The target is a CBM-cenC domain-containing protein from an Anaerolineales bacterium.

Target sequence: MTEACIPPEELVGFGAMLQYYDSIAKAWITVGGTKDLDFPDDTTGKIDTTSNDSTGGYKTNIPSPLSELGEQSYTMNFRWSQWSTLVGMKGNRTITDWRLVLMNPQQTYMKFCAWIMKLAGSVPIENLVTGTITLSPTGAPEWDQLL

Starting binder sequence: SEKKERQLAELRNMLTFSQEEVEAHKAALKQAQEIMAAMAAGPGANHSPRMKELVELQKDSNLEKKADNYKEMIEWYKENIVMHKALIAELEAQ

This is the structural model for those sequences.
Amino acid sequence: MTEACIPPEELVGFGAMLQYYDSIAKAWITVGGTKDLDFPDDTTGKIDTTSNDSTGGYKTNIPSPLSELGEQSYTMNFRWSQWSTLVGMKGNRTITDWRLVLMNPQQTYMKFCAWIMKLAGSVPIENLVTGTITLSPTGAPEWDQLL
Amino acid sequence: SEKKERQLAELRNMLTFSQEEVEAHKAALKQAQEIMAAMAAGPGANHSPRMKELVELQKDSNLEKKADNYKEMIEWYKENIVMHKALIAELEAQ
């Protein structure tokens, strides 16, 4: 009997797909033409506990009971059908679920509720047009796997 | 079960998306390659001051970088297609 090393759970980069939930179609829609995708930062706040008696000039803090997801921007190649939908979602103040799905065997994802707070476009003369959306998350993330 | 049906629907959705992306990127790659070949063949229609500037800038990178990106995306989506087909087949066999 041999004792095998347990392989590390470290993931080699697989890339990801950005999706949002369309409640009318009751389906996840993949945003096409995307480039390097990042998860929103998850930050726990802090409560300043510094007293006037402290020496050394350094602050003290304790963790806040609240955490929040940071804003995150995603850049994509321009596609009118996709962009017109995103424009409509921003104009309607649509709040829906978004998720970033890793293309690993487990289909690991981070899901978060968000709205589109900013649209930006780059229309360079004689070059590829791109668009950038900025999502503002609300509430807690869900980390899970599709499989 | 409902969970299995949901998982299959999501995998098939992403599989279809990846298949369409492969074809779109193949078309984009072909177009970029045709433009680069036309530019190499001669500058006849490129004599405007603006076009001369753009051709000079593109000598260094832009279409070649775009073509390289398209090739990378095609390979990535092809890998996703293989993975999703295998996952679907495995799930259907359960």
């Amino acid at each position: 009997m041999t004792e095998a090393c347990i392989p590390p759970e470290e993931l080699v980069g697989f890339g990801a797909m950005l999706q949002y939930y369309d409640s009318i179609a009751k389906a996840w829609i993949t945003v096409g033409g995307t480039k390097d995708l990042d998860f929103p930062d998850d930050t726990t706040g802090k409560i300043d506990t510094t007293s006037n008696d402290s020496t050394g000039g350094y602050k003290t803090n304790i963790p806040s009971p609240l955490s929040e997801l940071g804003e995150q921007s995603y850049t994509m190649n321009f596609r009118w059908s996709q962009w017109s939908t995103l424009v409509g979602m921003k104009g309607n103040r649509t709040i829906t679920d978004w998720r970033l799905v890793l293309m690993n065997p487990q289909q690991t994802y981070m899901k978060f509720c968000a709205w589109i707070m900013k649209l930006a476009g780059s229309v360079p003369i004689e070059n590829l047009v791109t668009g950038t959306i900025t999502l503002s998350p609300t509430g807690a993330p869900e980390w899970d796997q599709l499989l | 079960s409902e969970k299995k049906e949901r998982q299959l629907a999501e995998l098939r959705n992403m599989l279809t998306f990846s298949q369409e992306e492969v074809e779109a990127h193949k078309a984009a790659l072909k177009q970029a390659q045709e433009i680069m070949a036309a530019m190499a063949a001669g500058p006849g229609a490129n004599h405007s001051p603006r076009m001369k500037e753009l051709v000079e800038l593109q000598k260094d990178s832009n279409l070649e970088k775009k073509a390289d990106n398209y090739k990378e995306m095609i390979e990535w989506y092809k890998e996703n297609i293989v993975m999703h087909k295998a996952l679907i087949a495995e799930l259907e066999a359960q």

All structures and binding outcomes described here are computational estimates, and none has been measured.

## Step 1: K66D and Y70F

Predicted binding under K66D and Y70F is greatly improved. Binder Y70 only grazes target L128, whereas F70 nestles against target N77 and I125. Position 66 gives up its contact with target L128, the pose shifts, and binder H25 gains a hydrogen bond to target N77. Removing a hydroxyl plausibly suits this largely nonpolar patch, although neither mutation is tested alone. Both enter the running best.

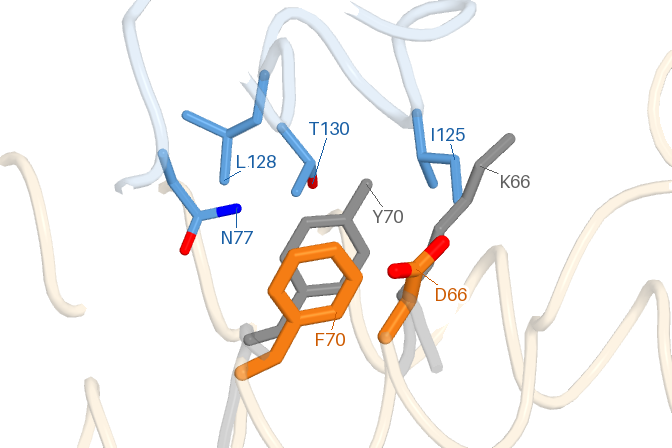
Y70F and K66D near target N77, I125 and L128, with the old binder laid onto the new pose (old side chains gray, new orange, target blue). Only one of the repeated predictions is pictured each time, with dashes for its possible hydrogen bonds; the text counts only contacts that most of the models share.

## Step 2: F17H and N80Y

The F17H/N80Y mutant should bind far less avidly than the running best. Binder F17 spans target M17, T30, G32 and R79, but the smaller, more polar histidine reaches only M17 and T30. Y80 adds contacts with target G15 and M17. Either mutation could be responsible, and neither is kept.

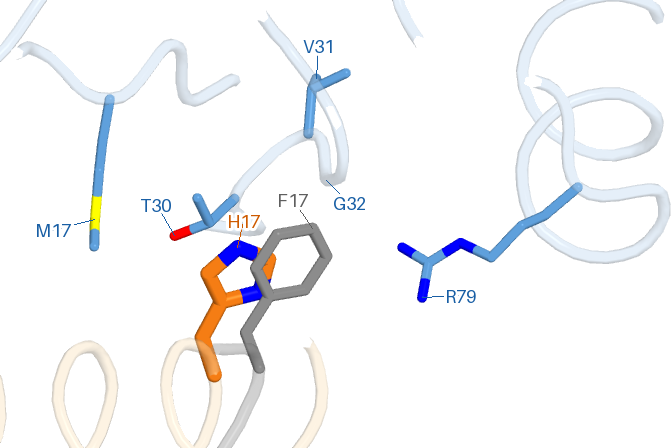
F17H beside target M17, T30, G32 and R79.

## Step 3: A28I and N80Y

What A28I with N80Y does to predicted binding is reduce it. Binder I28 adds target E126 to the alanine's partners, I125 and L128, and Y80 hydrogen-bonds to the backbone of target G15. However, binder F70 loses target I125. The extra bulk may displace useful neighbors, and both mutations are dropped.

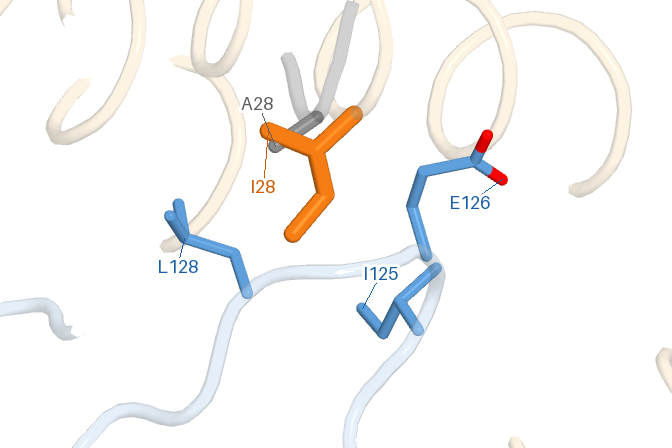
A28I beside target I125, E126 and L128.

## Step 4: Q31L

The Q31L variant's computed affinity is higher than that of the running best. Binder Q31 lies against target I125 and hydrogen-bonds to E126. Leucine gives up the hydrogen bonds and rests against both residues. On an exposed loop, where water competes for polar groups, covering nonpolar surface is probably worth more. Q31L is carried forward.

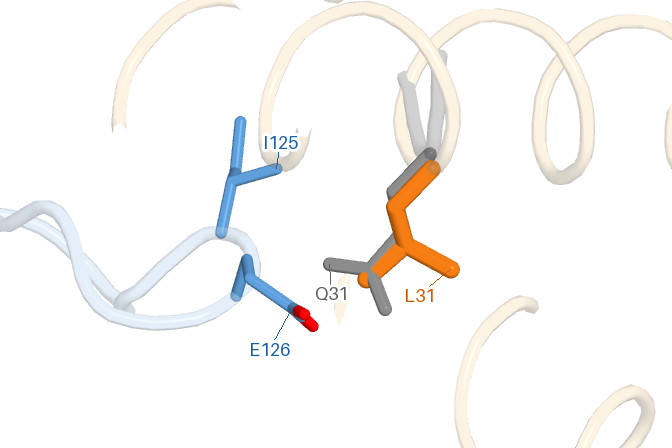
Q31L beside target I125 and E126.

## Step 5: Q7W and A28M

Binding under Q7W and A28M is predicted to be severely impaired. Binder W7 retains the glutamine's hydrogen bond to the backbone of target L146. M28 leaves target I125 for N77 and N127, while binder H25 loses its hold on target N77 and L128. Crowding at position 28 would fit step 3 too, but the tryptophan may contribute. Neither is retained.

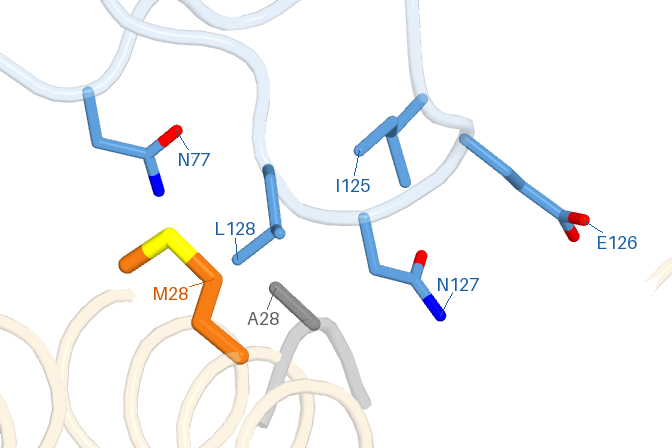
A28M among target N77, I125, N127 and L128.

## Step 6: F70H

The F70H mutant should bind much less avidly than the running best. Binder F70 sits among target N77, I125 and L128, whereas histidine finds no lasting partner and the pose moves. This single mutation suggests that the site needs a nonpolar ring. F70 stays.

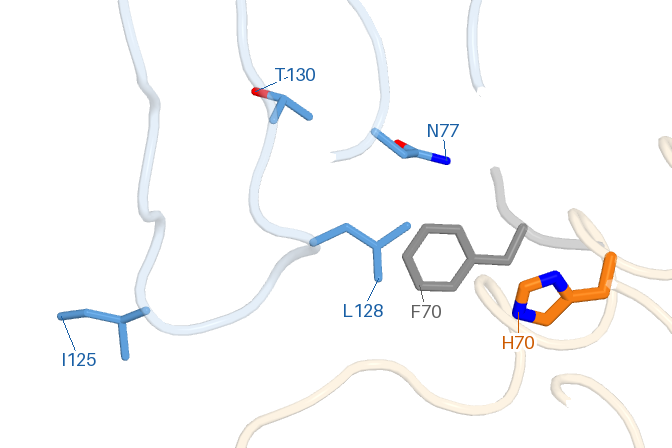
F70H near target N77, I125 and L128.

## Step 7: Q58H

Q58H does essentially nothing to predicted binding. In the binder's second helix, histidine preserves the glutamine's hydrogen bond to the backbone of target P124 and adds contact with V123 and I125. These additions bring no evident gain, so Q58 remains.

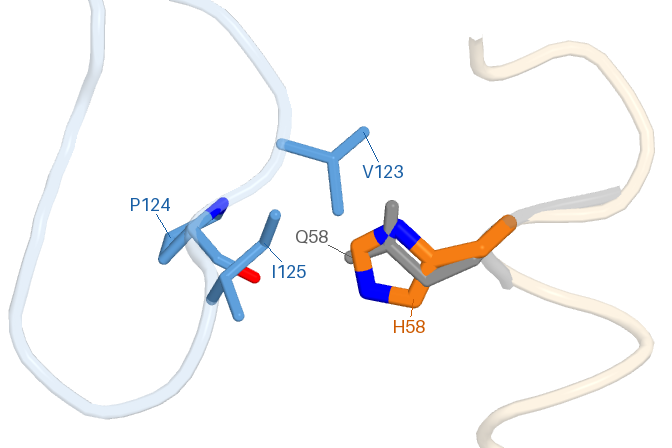
Q58H beside target V123, P124 and I125.

## Step 8: E10S

The modelled affinity of the E10S variant is far lower than that of the running best. Binder E10 forms a salt bridge with target R99. Serine still hydrogen-bonds to that arginine and touches target L146, but it is neutral. The charge pairing appears to matter, and E10 is kept.

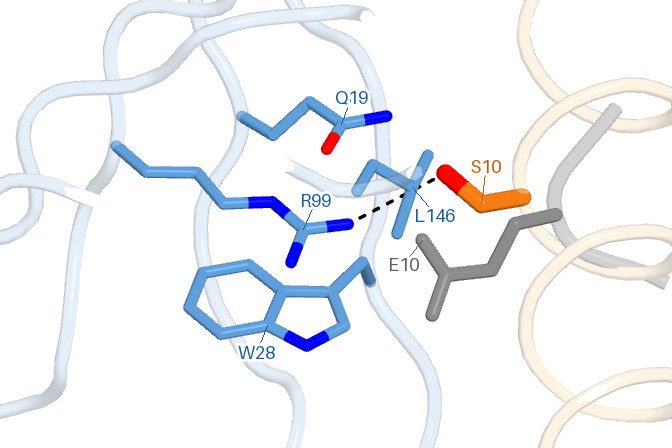
E10S near target R99 and L146.

## Step 9: M14A

Predicted binding under M14A is badly impaired. Binder M14 lies against M17 and V101 on the target's strands. With alanine, the complex cannot be modelled reliably. A methyl group presumably leaves this hydrophobic patch unfilled, so the methionine stays.

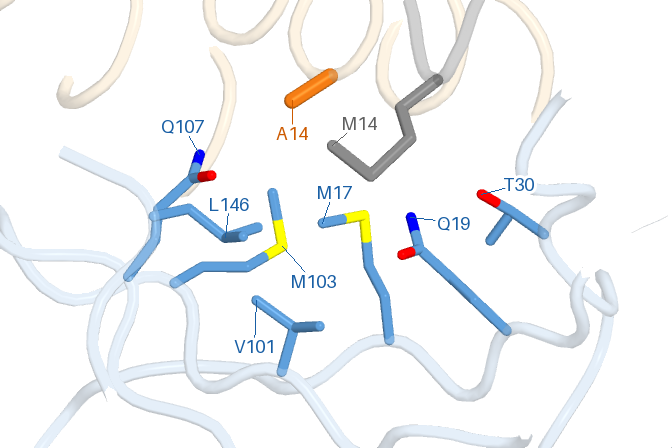
M14A near target M17, V101 and M103.

## Step 10: E10V and F70Y

The E10V/F70Y mutant is expected to bind far less avidly than the running best. No trustworthy arrangement emerges, so its contacts are unknown. Valine cannot form the salt bridge to target R99, and tyrosine restores a hydroxyl near target I125 and L128. Either could be costly, and both are discarded.

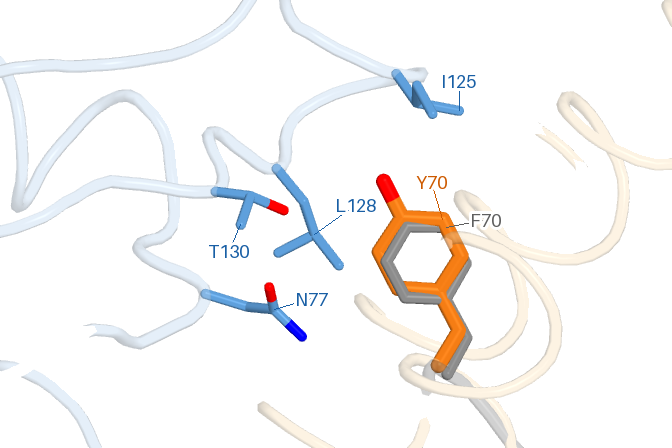
F70Y near target N77, I125 and L128, with the variant laid onto the earlier design's pose.

## Step 11: E21N

E21N leaves computed binding essentially unchanged. Binder E21 forms a salt bridge with target R79, which asparagine only brushes. Binder E20 also pairs with R79, perhaps making this bridge more dispensable than that of E10. With no gain, E21 remains.

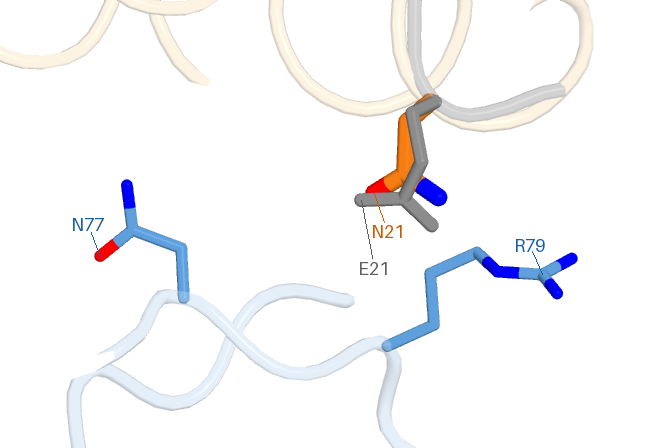
E21N beside target N77 and R79.

## Step 12: F17Q and L63D

The F17Q/L63D variant's predicted affinity is much lower than that of the running best. Binder Q17 hydrogen-bonds to target W28 and T30 but abandons the ring's contacts with M17, V31, G32 and R79. D63 loses the leucine's faint contact with target I125, and the pose shifts. Polar bonds seem a poor exchange for broad aromatic coverage, though D63 may share the blame. Neither is adopted.

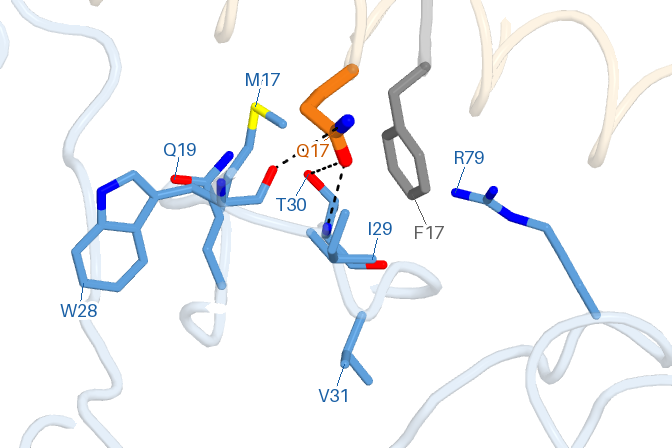
F17Q near target M17, W28, T30 and R79.

## Step 13: F17Q and H25W

Modelled binding under F17Q and H25W is strongly impaired. Binder Q17 again hydrogen-bonds to target T30 and loses M17 and R79. W25 spreads across target T75, M76, N77 and T130, but lacks the histidine's hydrogen bond to N77. All three replacements of F17 accompany large losses, which implicates the ring without isolating it. The running best stands.

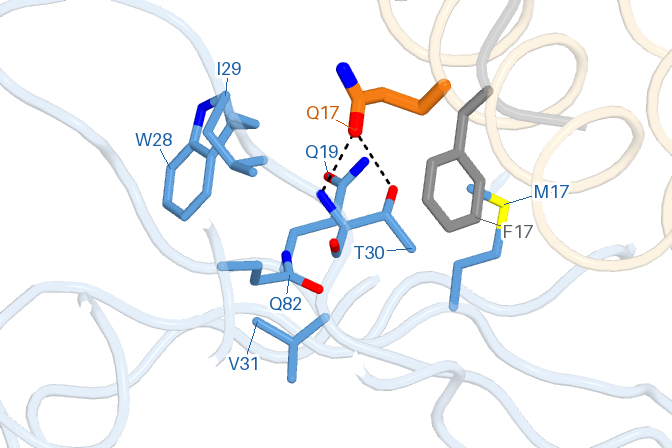
F17Q near target M17, I29, T30 and V31.

## Step 14: L31M and Q58H

The L31M/Q58H mutant should bind about as well as the running best. Binder M31 covers target I125 and E126 as leucine does, and H58 repeats its contacts from step 7. Since Q58H alone is neutral, position 31 appears to accept either hydrophobic side chain. Neither mutation is carried forward.

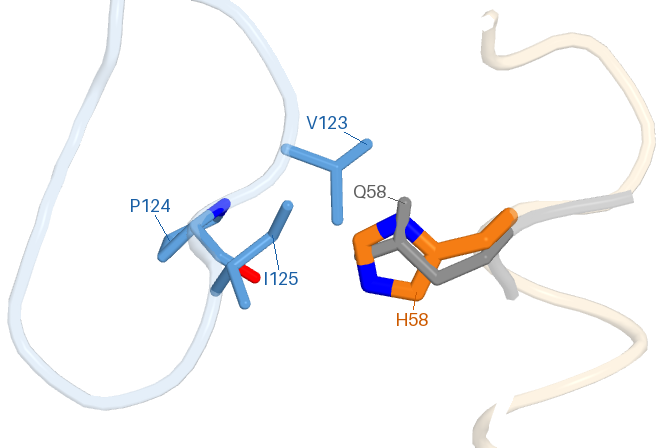
Q58H beside target V123, P124 and I125.

## Step 15: E20M and H84Y

Together, E20M and H84Y sharply reduce predicted binding. Binder M20 loses the glutamate's salt bridge to target R79, and binder F17 and A24 also part from that arginine. Y84, like histidine, touches target M103 and hydrogen-bonds to Q107. The loss around R79 is the more visible change, but the larger ring could also interfere. Both are rejected.

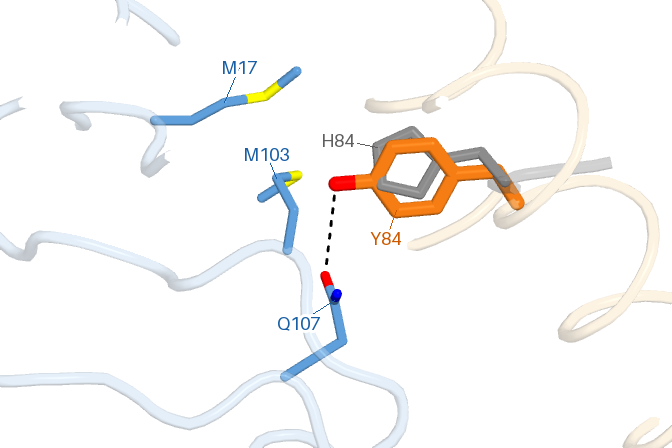
H84Y beside target M17, M103 and Q107.

## Step 16: L87Q

The computed affinity of the L87Q variant is far below that of the running best. Binder L87 rests against target Q107 and L147. Glutamine keeps L147 and hydrogen-bonds to Q107 and the backbone of P105, while binder L11 loses target Q107. The new bonds probably cannot repay the cost of burying a polar amide. L87 stays.

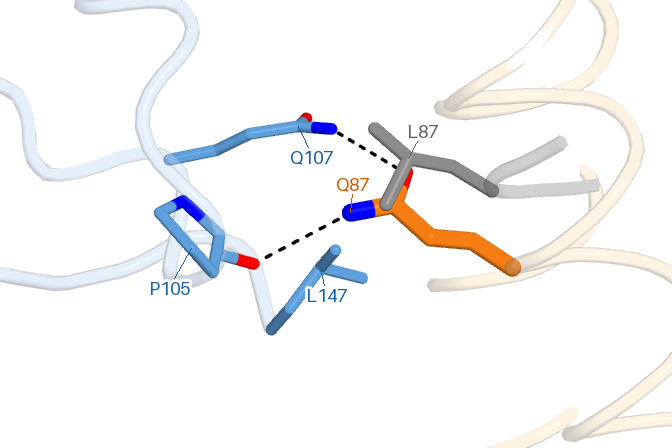
L87Q among target P105, Q107 and L147.

## Step 17: H25F and L91N

Binding under H25F and L91N is predicted to be greatly impaired. Phenylalanine cannot reproduce the hydrogen bond from binder H25 to target N77, while binder L91 has only a glancing contact with target L147 to lose. The variant yields no dependable model of the complex, so the cause remains uncertain. Neither mutation is kept.

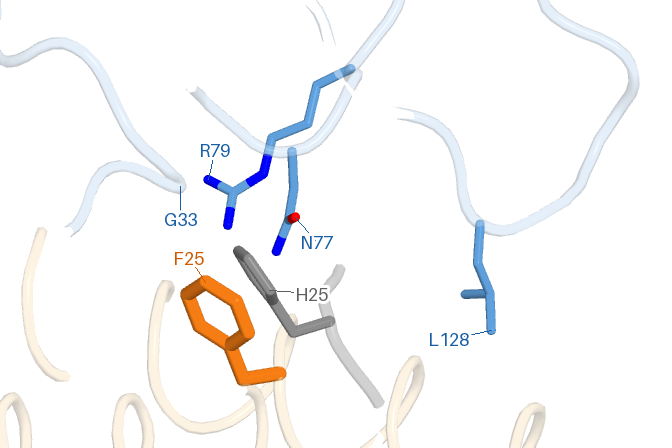
H25F near target N77, R79 and L128.

## Step 18: M14H

The M14H mutant should bind much less avidly than the running best. Binder H14 still touches target M17 and gains hydrogen bonds to Q19 and Q107, but loses V101. Together with M14A, this suggests that the site needs both reach and hydrophobicity. M14 is retained.

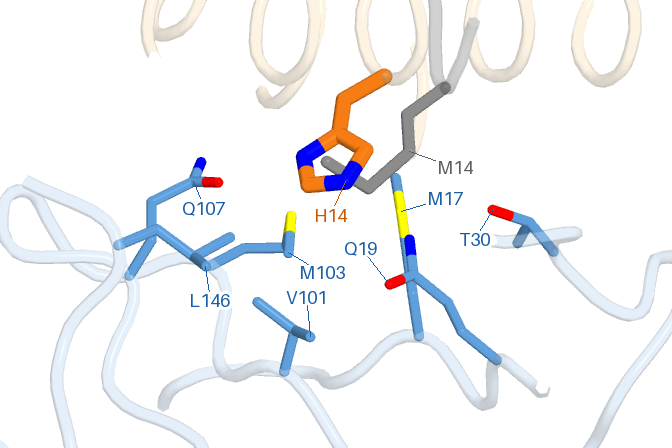
M14H among target M17, Q19, V101 and Q107.

## The resulting design

The best design overall comes from step 4 and carries Q31L, K66D and Y70F. It is predicted to bind far better than the starting binder, with a confidently modelled interface.

Final binder sequence: SEKKERQLAELRNMLTFSQEEVEAHKAALKLAQEIMAAMAAGPGANHSPRMKELVELQKDSNLEKDADNFKEMIEWYKENIVMHKALIAELEAQ

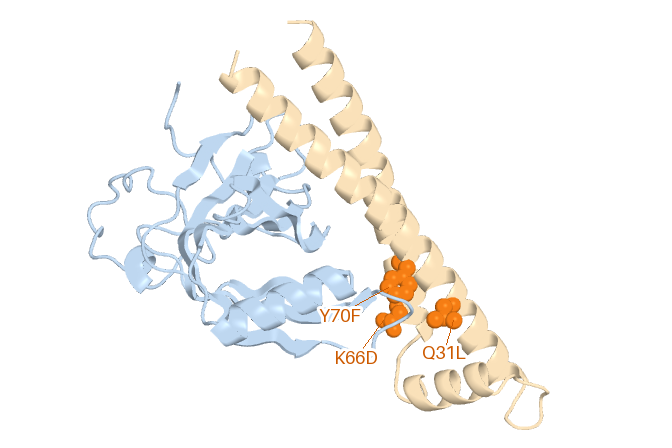
The final complex, with the target pale blue, the binder pale orange and side chains that differ from the start as orange spheres.

## What the target wants

The predictions favor nonpolar side chains at several points along the binder's first and third helices. Single mutations support a long hydrophobic residue at 14 against target M17 and V101, leucine at 31 against I125 and E126, phenylalanine at 70 among N77, I125 and L128, and leucine at 87 against Q107 and L147. Methionine also seems acceptable at 31. The clearest polar requirement is an acidic residue at 10, opposite target R99.

Paired mutations suggest, less firmly, keeping binder F17 across target M17, T30 and G32, E20 opposite R79, and H25 bonded to N77. They also caution against enlarging binder A28 or N80. Binder positions 21 and 58 tolerate the substitutions tried.

Above all, the predictions argue against trading hydrophobic contact for extra hydrogen bonds, and against adding bulk that displaces neighboring contacts.